Engineer: The target is a rhodanese-like domain-containing protein from Thermoprotei: MLIFYPLDLNNIWCYIMSSYIELWDAREVLDLISKGALIIDVRLEAAYAKEHIPGAINIPLKNLEERIEELPRDKPIIVYCTNVDCETSHMAALKLASLGFKNIYRFRPGVKGWEAQGQPVEKSL

The starting design is an 80-residue minibinder: WQNIEFPEREFSSPEEAFRELIKFLKRLLNLVKRGEADYRHARREARKVNRISKRYDYRIAEKLYIDVIELIDEIYPLVD

Predicted structure:
């Protein structure tokens, strides 16, 4: 899907295709997972352990580049963090794009939005 | 309650800004975890700090910026 952002005179990316696709509905996430997408929680380990989207693996943003070889390049990748205000998943998606990944999704509502949409979470105690 | 506030000021560089934001955010996070900060106040301060961070080109000090946004993301669920 081709997405254009409003023009920002200090930032040219308003004229470039988006590096990733934003998802707002948990059902879109479930559909992608059913088709083989990998879902990544980019929060710190403590946050992931308390609650995360079922099936998500944890790769904190600060460790993403060093662990990039663990990620498949032929599958969709969904990144998320805490909620709509969280910038961490935006940065993760940009980093993946800069490293050559082509099929990147960001679940904007995060784990809090996932839960608010009536979906179950996993915990690691 | 200890309702600490981050002052509205201009910094000379992204590095200086992000280091000061990190210092404040660590203090704020500790107060929130100990139950010593009013959650509505802490949420407002975290949002203010986030807005201030966006005034600077994060690419100049990317590792520090990542620390800033990770701290904010750690605070948000505690004060929601």
């Amino acid at each position: 899907m081709l997405i254009f952002y409003p023009l920002d005179l200090n930032n040219i990316w308003c004229y470039i295709m988006s590096s990733y696709i934003e998802l707002w509905d948990a059902r879109e996430v479930l559909d992608l997972i059913s088709k083989g997408a990998l879902i990544i929680d980019v929060r710190l380990e403590a946050a992931y352990a308390k609650e995360h989207i079922p099936g998500a693996i944890n790769i904190p943003l600060k460790n993403l580049e060093e662990r990039i070889e663990e990620l498949p390049r032929d599958k969709p990748i969904i990144v998320y963090c805490t909620n709509v205000d969280c910038e961490t998943s935006h940065m993760a998606a940009l980093k993946l794009a800069s490293l050559g990944f082509k099929n990147i999704y960001r679940f904007r509502p995060g784990v809090k939005g996932w839960e608010a949409q009536g979906q179950p979470v996993e915990k690691s105690l | 309650w200890q309702n600490i506030e981050f002052p509205e000021r201009e910094f000379s560089s992204p590095e200086e800004a992000f280091r000061e934001l990190i210092k404040f955010l660590k203090r704020l996070l500790n107060l929130v975890k100990r139950g010593e900060a009013d959650y509505r106040h802490a949420r407002r301060e975290a949002r203010k700090v986030n807005r201030i961070s966006k005034r600077y080109d994060y690419r100049i000090a990317e590792k520090l910026y990542i620390d800033v946004i990770e701290l904010i993301d750690e605070i948000y669920p505690l004060v929601d």

How does it sit?

Analyst: Every structure and binding effect here is computed, not measured. The binder's third helix lies across the target's Leu61, Lys62, Thr82, Asp85, Cys86, Glu87 and Met91, and forms a salt bridge to Lys95. Its second helix adds salt bridges to the target's Asp85 and Glu87.

Engineer: The binder's Tyr76, in helix three, rests on the target's Asp85. Does Tyr76Trp give the target a stronger partner?

Analyst: Yes, a stronger one is predicted, and it becomes the current lead. Trp76 covers the target's Thr82, Asn83, Asp85 and Cys86, so the larger ring probably fits this loop more fully.

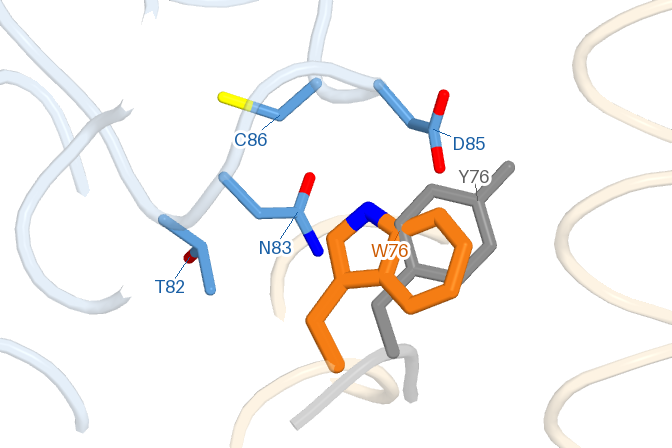
Tyr76Trp beside Thr82, Asn83, Asp85 and Cys86, with the old side chain gray, the new one orange and target residues blue. Each close-up shows one of several predicted models, with close polar atoms joined by dashes; a bond that most other predictions lack is treated as absent in the text.

Engineer: Tyr65, in the same helix, lies against the target's Met91. Can Tyr65His out-bind the current lead?

Analyst: No, it falls far short in the predictions, with no reliable placement on the target. Methionine's greasy side chain likely suits a broad aromatic ring better than a smaller, more polar one.

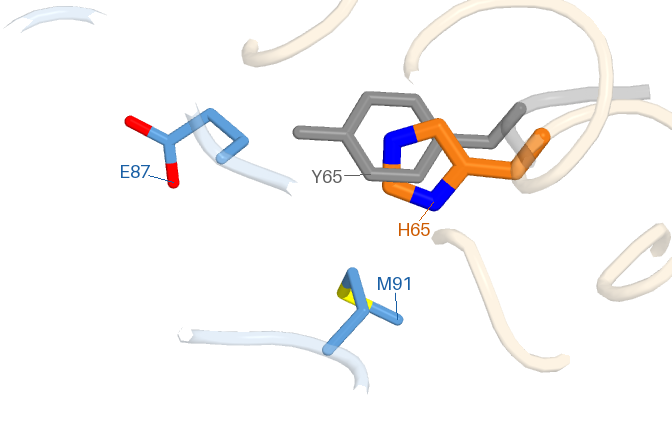
Tyr65His near the target's Glu87 and Met91.

Engineer: Lys54, in helix two, leans on the target's Glu87 and forms a salt bridge with it. Say we make Lys54His. Gain, loss, or no real change?

Analyst: A large predicted loss. His54 still touches Glu87 and hydrogen-bonds to it, but the salt bridge is gone. A mostly neutral ring seems a poor substitute for lysine's positive charge.

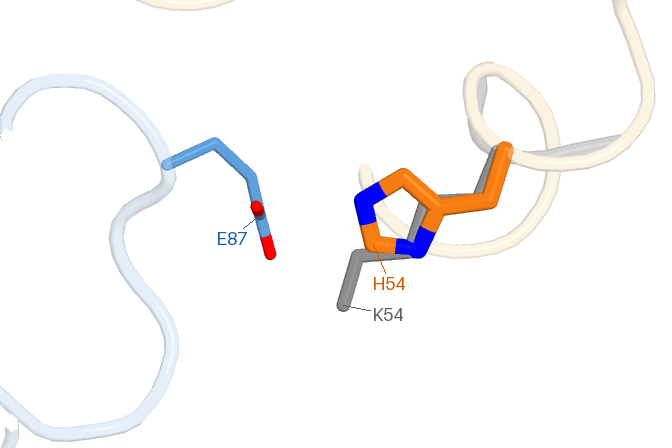
Lys54His beside the target's Glu87.

Engineer: Tyr58, in a binder loop, touches the target's Met91. Asp73, in helix three, meets the target's Arg43 and hydrogen-bonds to Thr82 and Thr88. Could Tyr58Val/Asp73Leu boost binding?

Analyst: No, it is expected to reduce binding sharply, and no dependable pose emerges. Valine offers less surface, and leucine's side chain cannot hydrogen-bond to the threonines. Either could be responsible.

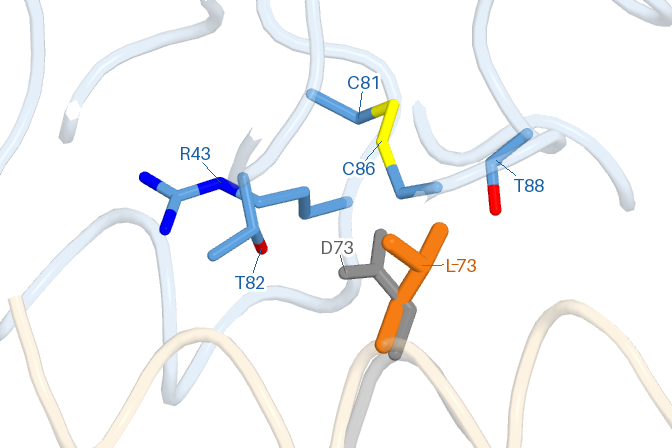
Asp73Leu laid onto the earlier design's pose, near the target's Arg43, Thr82 and Thr88.

Engineer: Asn50, in helix two, hydrogen-bonds to the backbone of the target's Asp85, while Ile69, in helix three, sits against its Glu87 and Met91. Is binding better after Asn50Tyr/Ile69His?

Analyst: No, it is predicted to be far worse, with the binder's position uncertain. The rings may crowd the interface, or histidine may be too polar beside Met91. Their effects cannot be separated.

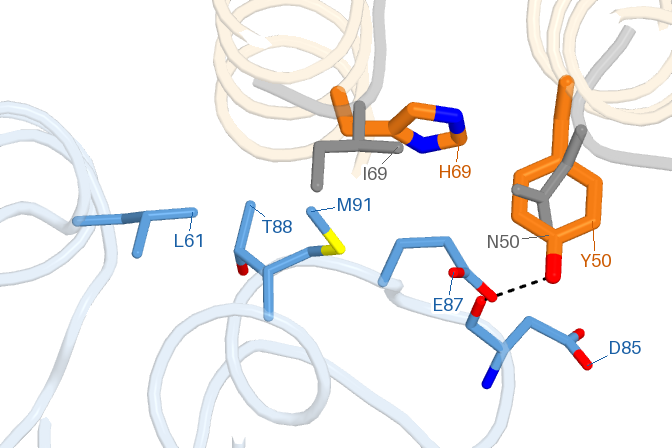
Asn50Tyr/Ile69His near the target's Asp85, Glu87 and Met91.

Engineer: Lys23, in helix one, has no steady contact, and Arg47, in helix two, forms a salt bridge with the target's Asp85. Is Lys23Arg/Arg47His an improvement?

Analyst: Yes, a predicted improvement, and both carry forward. Arg23 stays off the target, and His47 rests on Asp85 without the salt bridge. The binder's Ile66 and Ile69 pick up the target's Lys62 and Leu61, respectively, while Asn50 and Asp73 lose hydrogen bonds. These mixed changes don't explain the gain.

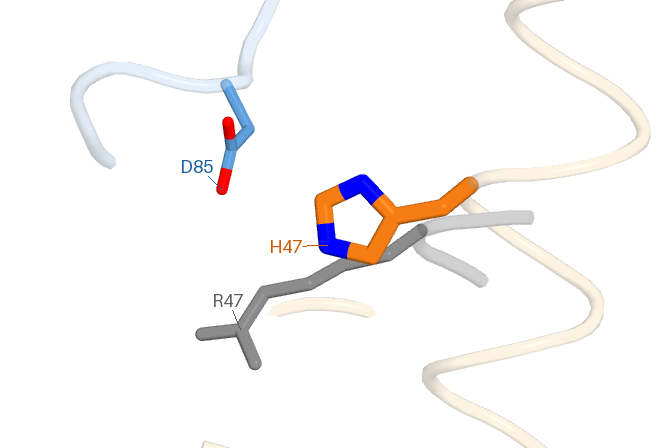
Arg47His beside the target's Asp85.

Engineer: Pro77, in helix three, only grazes the target's Thr82. Does Pro77Ser make a stronger partner?

Analyst: Yes, a much stronger one in the model, making it the current lead. Ser77 touches the target's Ala47, and the binder's Asp73 gains contact with Arg43 and a backbone hydrogen bond to Thr82, although the salt bridge to Lys95 lapses. Proline disrupts helical hydrogen bonding, so removing it may let this stretch settle against the target.

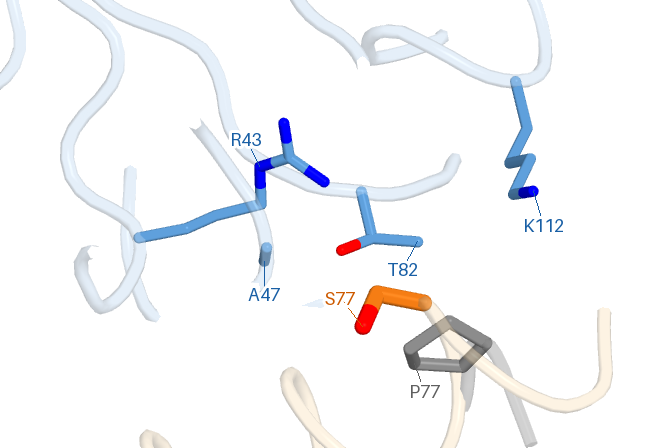
Pro77Ser near the target's Arg43, Ala47 and Thr82.

Engineer: Arg34, in helix one, makes no lasting contact, and His47 rests on the target's Asp85. Can Arg34Lys/His47Arg out-bind the current lead?

Analyst: No, the prediction is a tie, so neither is kept. Lys34 stays clear of the target, while Arg47 restores the salt bridge to Asp85. That bridge appears dispensable, perhaps because exposed charges are already well served by water.

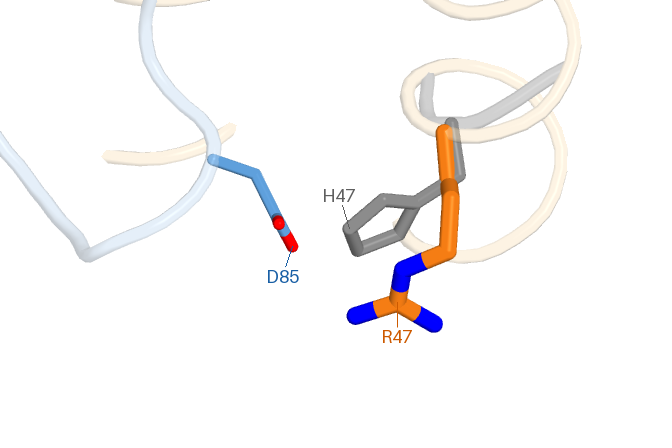
His47Arg beside the target's Asp85.

Engineer: Glu74, in helix three, just brushes the target's Leu44 and Ala46. With Glu74Gln, is there a gain, a loss, or no real change?

Analyst: No real change in computed binding. Gln74 settles against Leu44 as the binder's Glu70 loses that contact. The charge at this peripheral position seems to matter little.

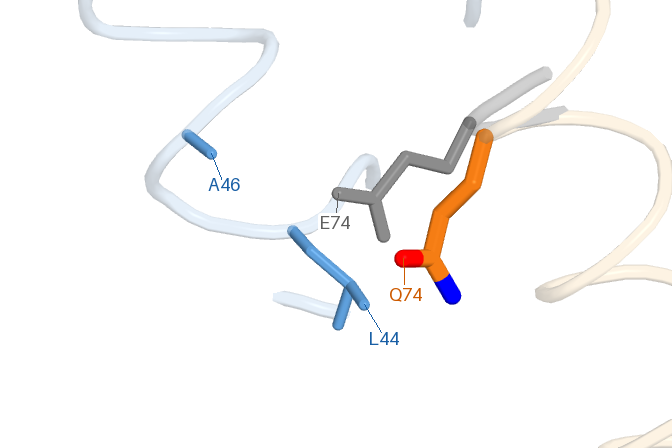
Glu74Gln near the target's Leu44 and Ala46.

Engineer: Asn50 now scarcely reaches the target's Asp85 and Glu87. In the binder's loops, Arg59 has no steady contact and Asp80 hydrogen-bonds to the target's Asn83. Could Asn50Val/Arg59Trp/Asp80Tyr boost binding?

Analyst: No, the modelled binding weakens. Val50 and Trp59 find no steady partner, and Tyr80 trades Asn83 for packing and a backbone hydrogen bond with the target's Lys112. The binder's Lys54 also packs less against Glu87. Lost polar contacts or exposed greasy groups could contribute, but no replacement is isolated.

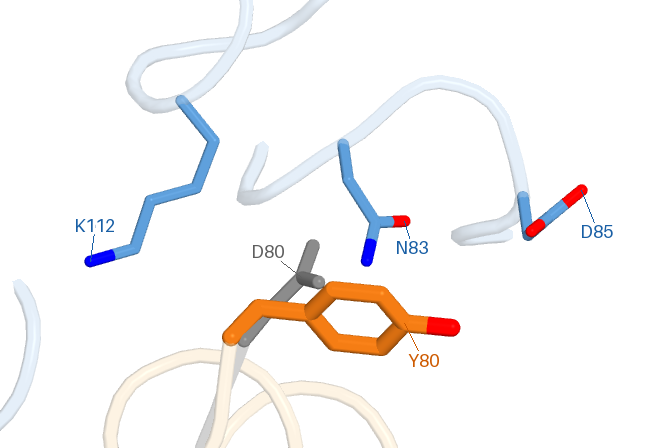
Asp80Tyr near the target's Asn83, Asp85 and Lys112.

Engineer: Ile69 still sits against the target's Glu87 and Met91. Is binding better after Ile69Val?

Analyst: Not better; it is predicted to be about unchanged, and isoleucine stays. Val69 keeps Glu87, loses Met91 and makes a backbone hydrogen bond to the target's Thr88. A slightly smaller branched side chain apparently serves as well.

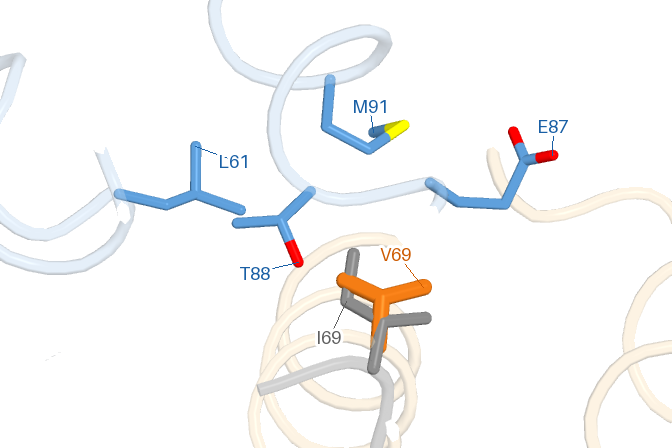
Ile69Val near the target's Glu87, Thr88 and Met91.

Engineer: The binder's Tyr58 and Tyr65 both touch the target's Met91, and Ile66, in helix three, touches Leu61. Is Tyr58Ala/Tyr65Pro/Ile66Val an improvement?

Analyst: No, a large step backward in the predictions, without a trustworthy pose. Both rings disappear from Met91, proline may kink the helix, and valine shortens the reach toward Leu61. Any of these could contribute.

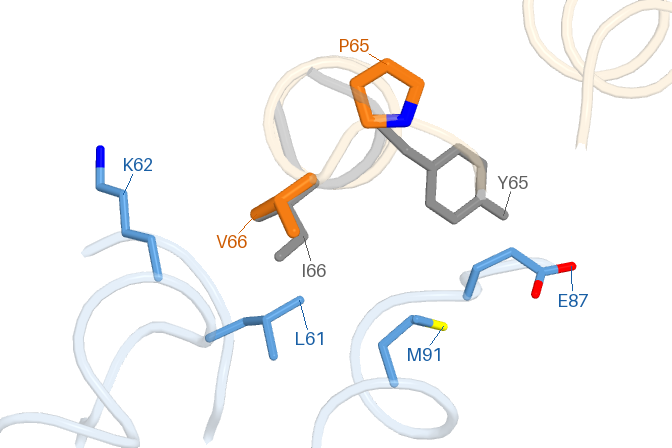
Tyr65Pro/Ile66Val near the target's Leu61, Lys62, Glu87 and Met91.

Engineer: Glu70, in helix three, lies against the target's Leu44 and Lys62 and hydrogen-bonds to the Lys62 backbone. Does Glu70Gln make a stronger partner?

Analyst: No, an equivalent one is predicted, so it is set aside. Gln70 hydrogen-bonds to the backbones of the target's Val42 and Lys62 and touches Leu44, Leu61 and Thr88. The negative charge looks unnecessary, and the extra contacts bring no clear benefit.

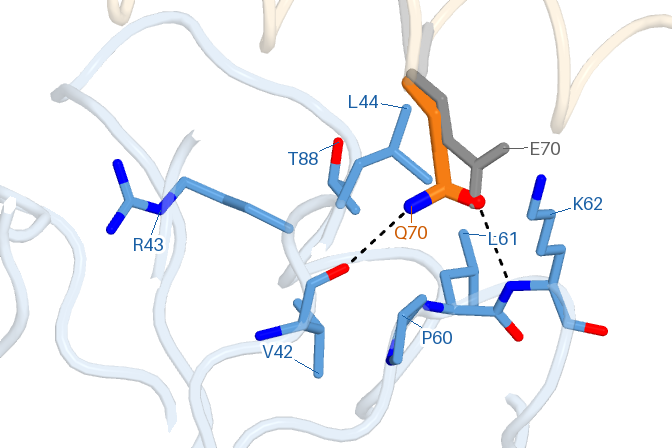
Glu70Gln among the target's Val42, Leu44, Leu61, Lys62 and Thr88.

Engineer: Ile69 meets the target's Glu87 and Met91, and Trp76 covers its Thr82, Asn83, Asp85 and Cys86. Can Ile69Val/Trp76Phe out-bind the current lead?

Analyst: No, it ties in the model. Val69 behaves as before, and Phe76 covers the same loop residues as tryptophan. Since tyrosine fared less well earlier, a nonpolar ring face may matter more than size, although the surrounding design has changed.

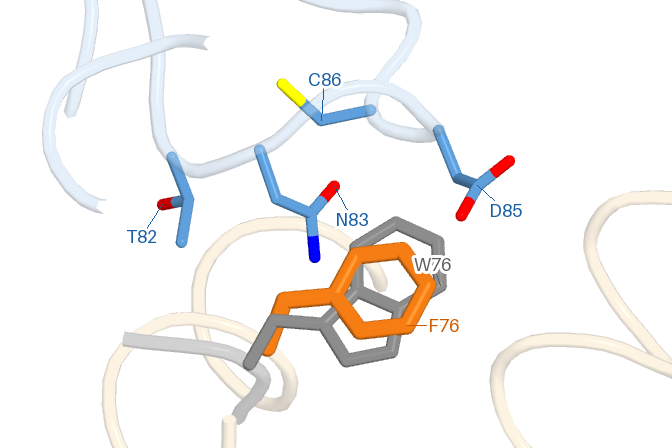
Trp76Phe beside the target's Thr82, Asn83, Asp85 and Cys86.

Engineer: Glu70 still touches the target's Leu44 and Lys62, with its hydrogen bond to the Lys62 backbone. Say we make Glu70Phe. Gain, loss, or no real change?

Analyst: A predicted loss. Phe70 spreads across the target's Arg43, Leu44, Pro60, Leu61, Lys62 and Thr88, but cannot make that hydrogen bond. Glutamate and glutamine both can, suggesting that the site wants a polar partner which packing alone cannot replace.

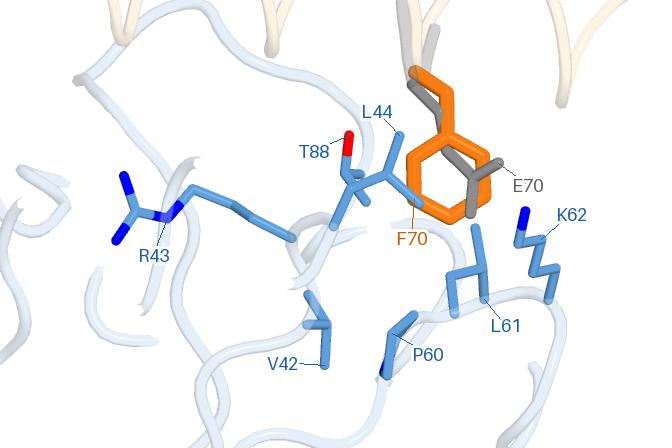
Glu70Phe among the target's Arg43, Leu44, Pro60, Leu61, Lys62 and Thr88.

Engineer: Tyr58 touches the target's Met91, Ile69 its Glu87 and Met91, and Glu70 its Leu44 and Lys62. Could Tyr58Trp/Ile69Val/Glu70His boost binding?

Analyst: Yes, it is expected to, and this becomes the current lead. Trp58 reaches the target's Leu94 as well as Met91, and Val69 meets Glu87 and Thr88. His70 packs much as phenylalanine does while keeping the hydrogen bond to the Lys62 backbone. The binder's Glu62 also regains its salt bridge to Lys95. Valine alone ties, so Trp58, His70 or the combination probably accounts for the gain.

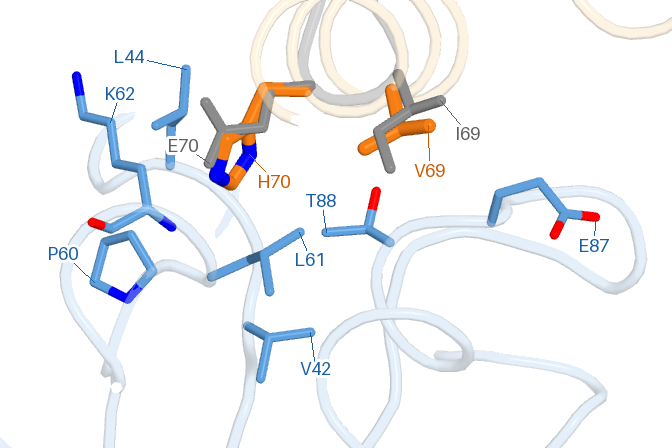
Ile69Val/Glu70His near the target's Leu44, Pro60, Leu61, Lys62, Glu87 and Thr88.

Engineer: Asp73 touches the target's Arg43 and Cys86 and hydrogen-bonds to Thr82 and Thr88. Glu74 skims Leu44 and Ala46, and Ser77 makes a backbone hydrogen bond to the target's Lys50. Is binding better after Asp73Leu/Glu74Leu/Ser77Val?

Analyst: No, it is computed to be far worse, with no convincing placement. Greasy side chains now face a largely polar patch. Both candidates carrying Asp73Leu fare badly, which casts suspicion on it, though it never appears alone.

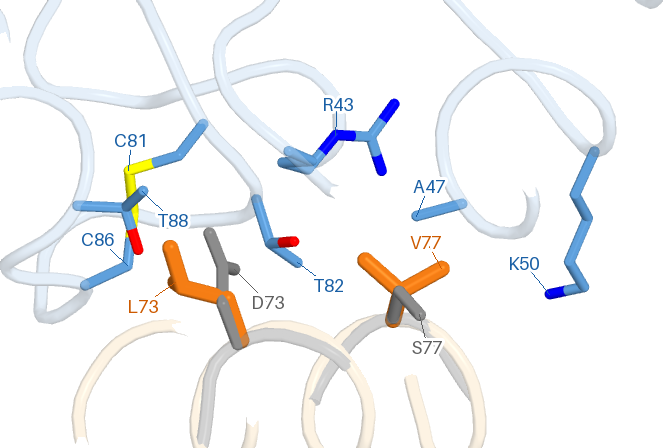
Asp73Leu/Ser77Val laid onto the earlier design's pose, near the target's Arg43, Lys50, Thr82 and Thr88.

Engineer: Which design comes out best overall?

Analyst: The one carrying Lys23Arg/Arg47His/Tyr58Trp/Ile69Val/Glu70His/Tyr76Trp/Pro77Ser. It is predicted to bind far better than the start, with a confidently modelled interface. Its sequence is: WQNIEFPEREFSSPEEAFRELIRFLKRLLNLVKRGEADYRHARREAHKVNRISKRYDWRIAEKLYIDVVHLIDEIWSLVD

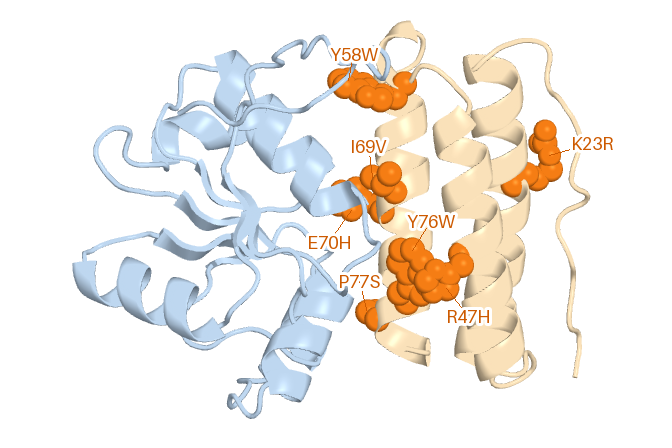
The final complex, with the target pale blue, the binder pale orange and side chains that differ from the start as orange spheres.

Engineer: What does this target want from a binder?

Analyst: The predictions favor large aromatics at binder positions 58 and 65 against the target's Met91, and tryptophan or phenylalanine at 76 over its loop from Thr82 to Cys86. Between them sit branched hydrophobic residues, isoleucine at 66 and isoleucine or valine at 69.

They also favor well-placed polar groups: the binder's Lys54 paired with the target's Glu87, Asp73 bonded to the target's Thr82 and Thr88, and a side chain at 70 that can hydrogen-bond to the target's Lys62 backbone. Serine is strongly preferred to proline at 77, while binder positions 47 and 74 tolerate some variation.

The clearest things to avoid are histidine at 54 or 65 and phenylalanine at 70. Combined replacements also argue against proline within helix three, small residues facing the target's Met91, and greasy substitutes for the binder's Asp73.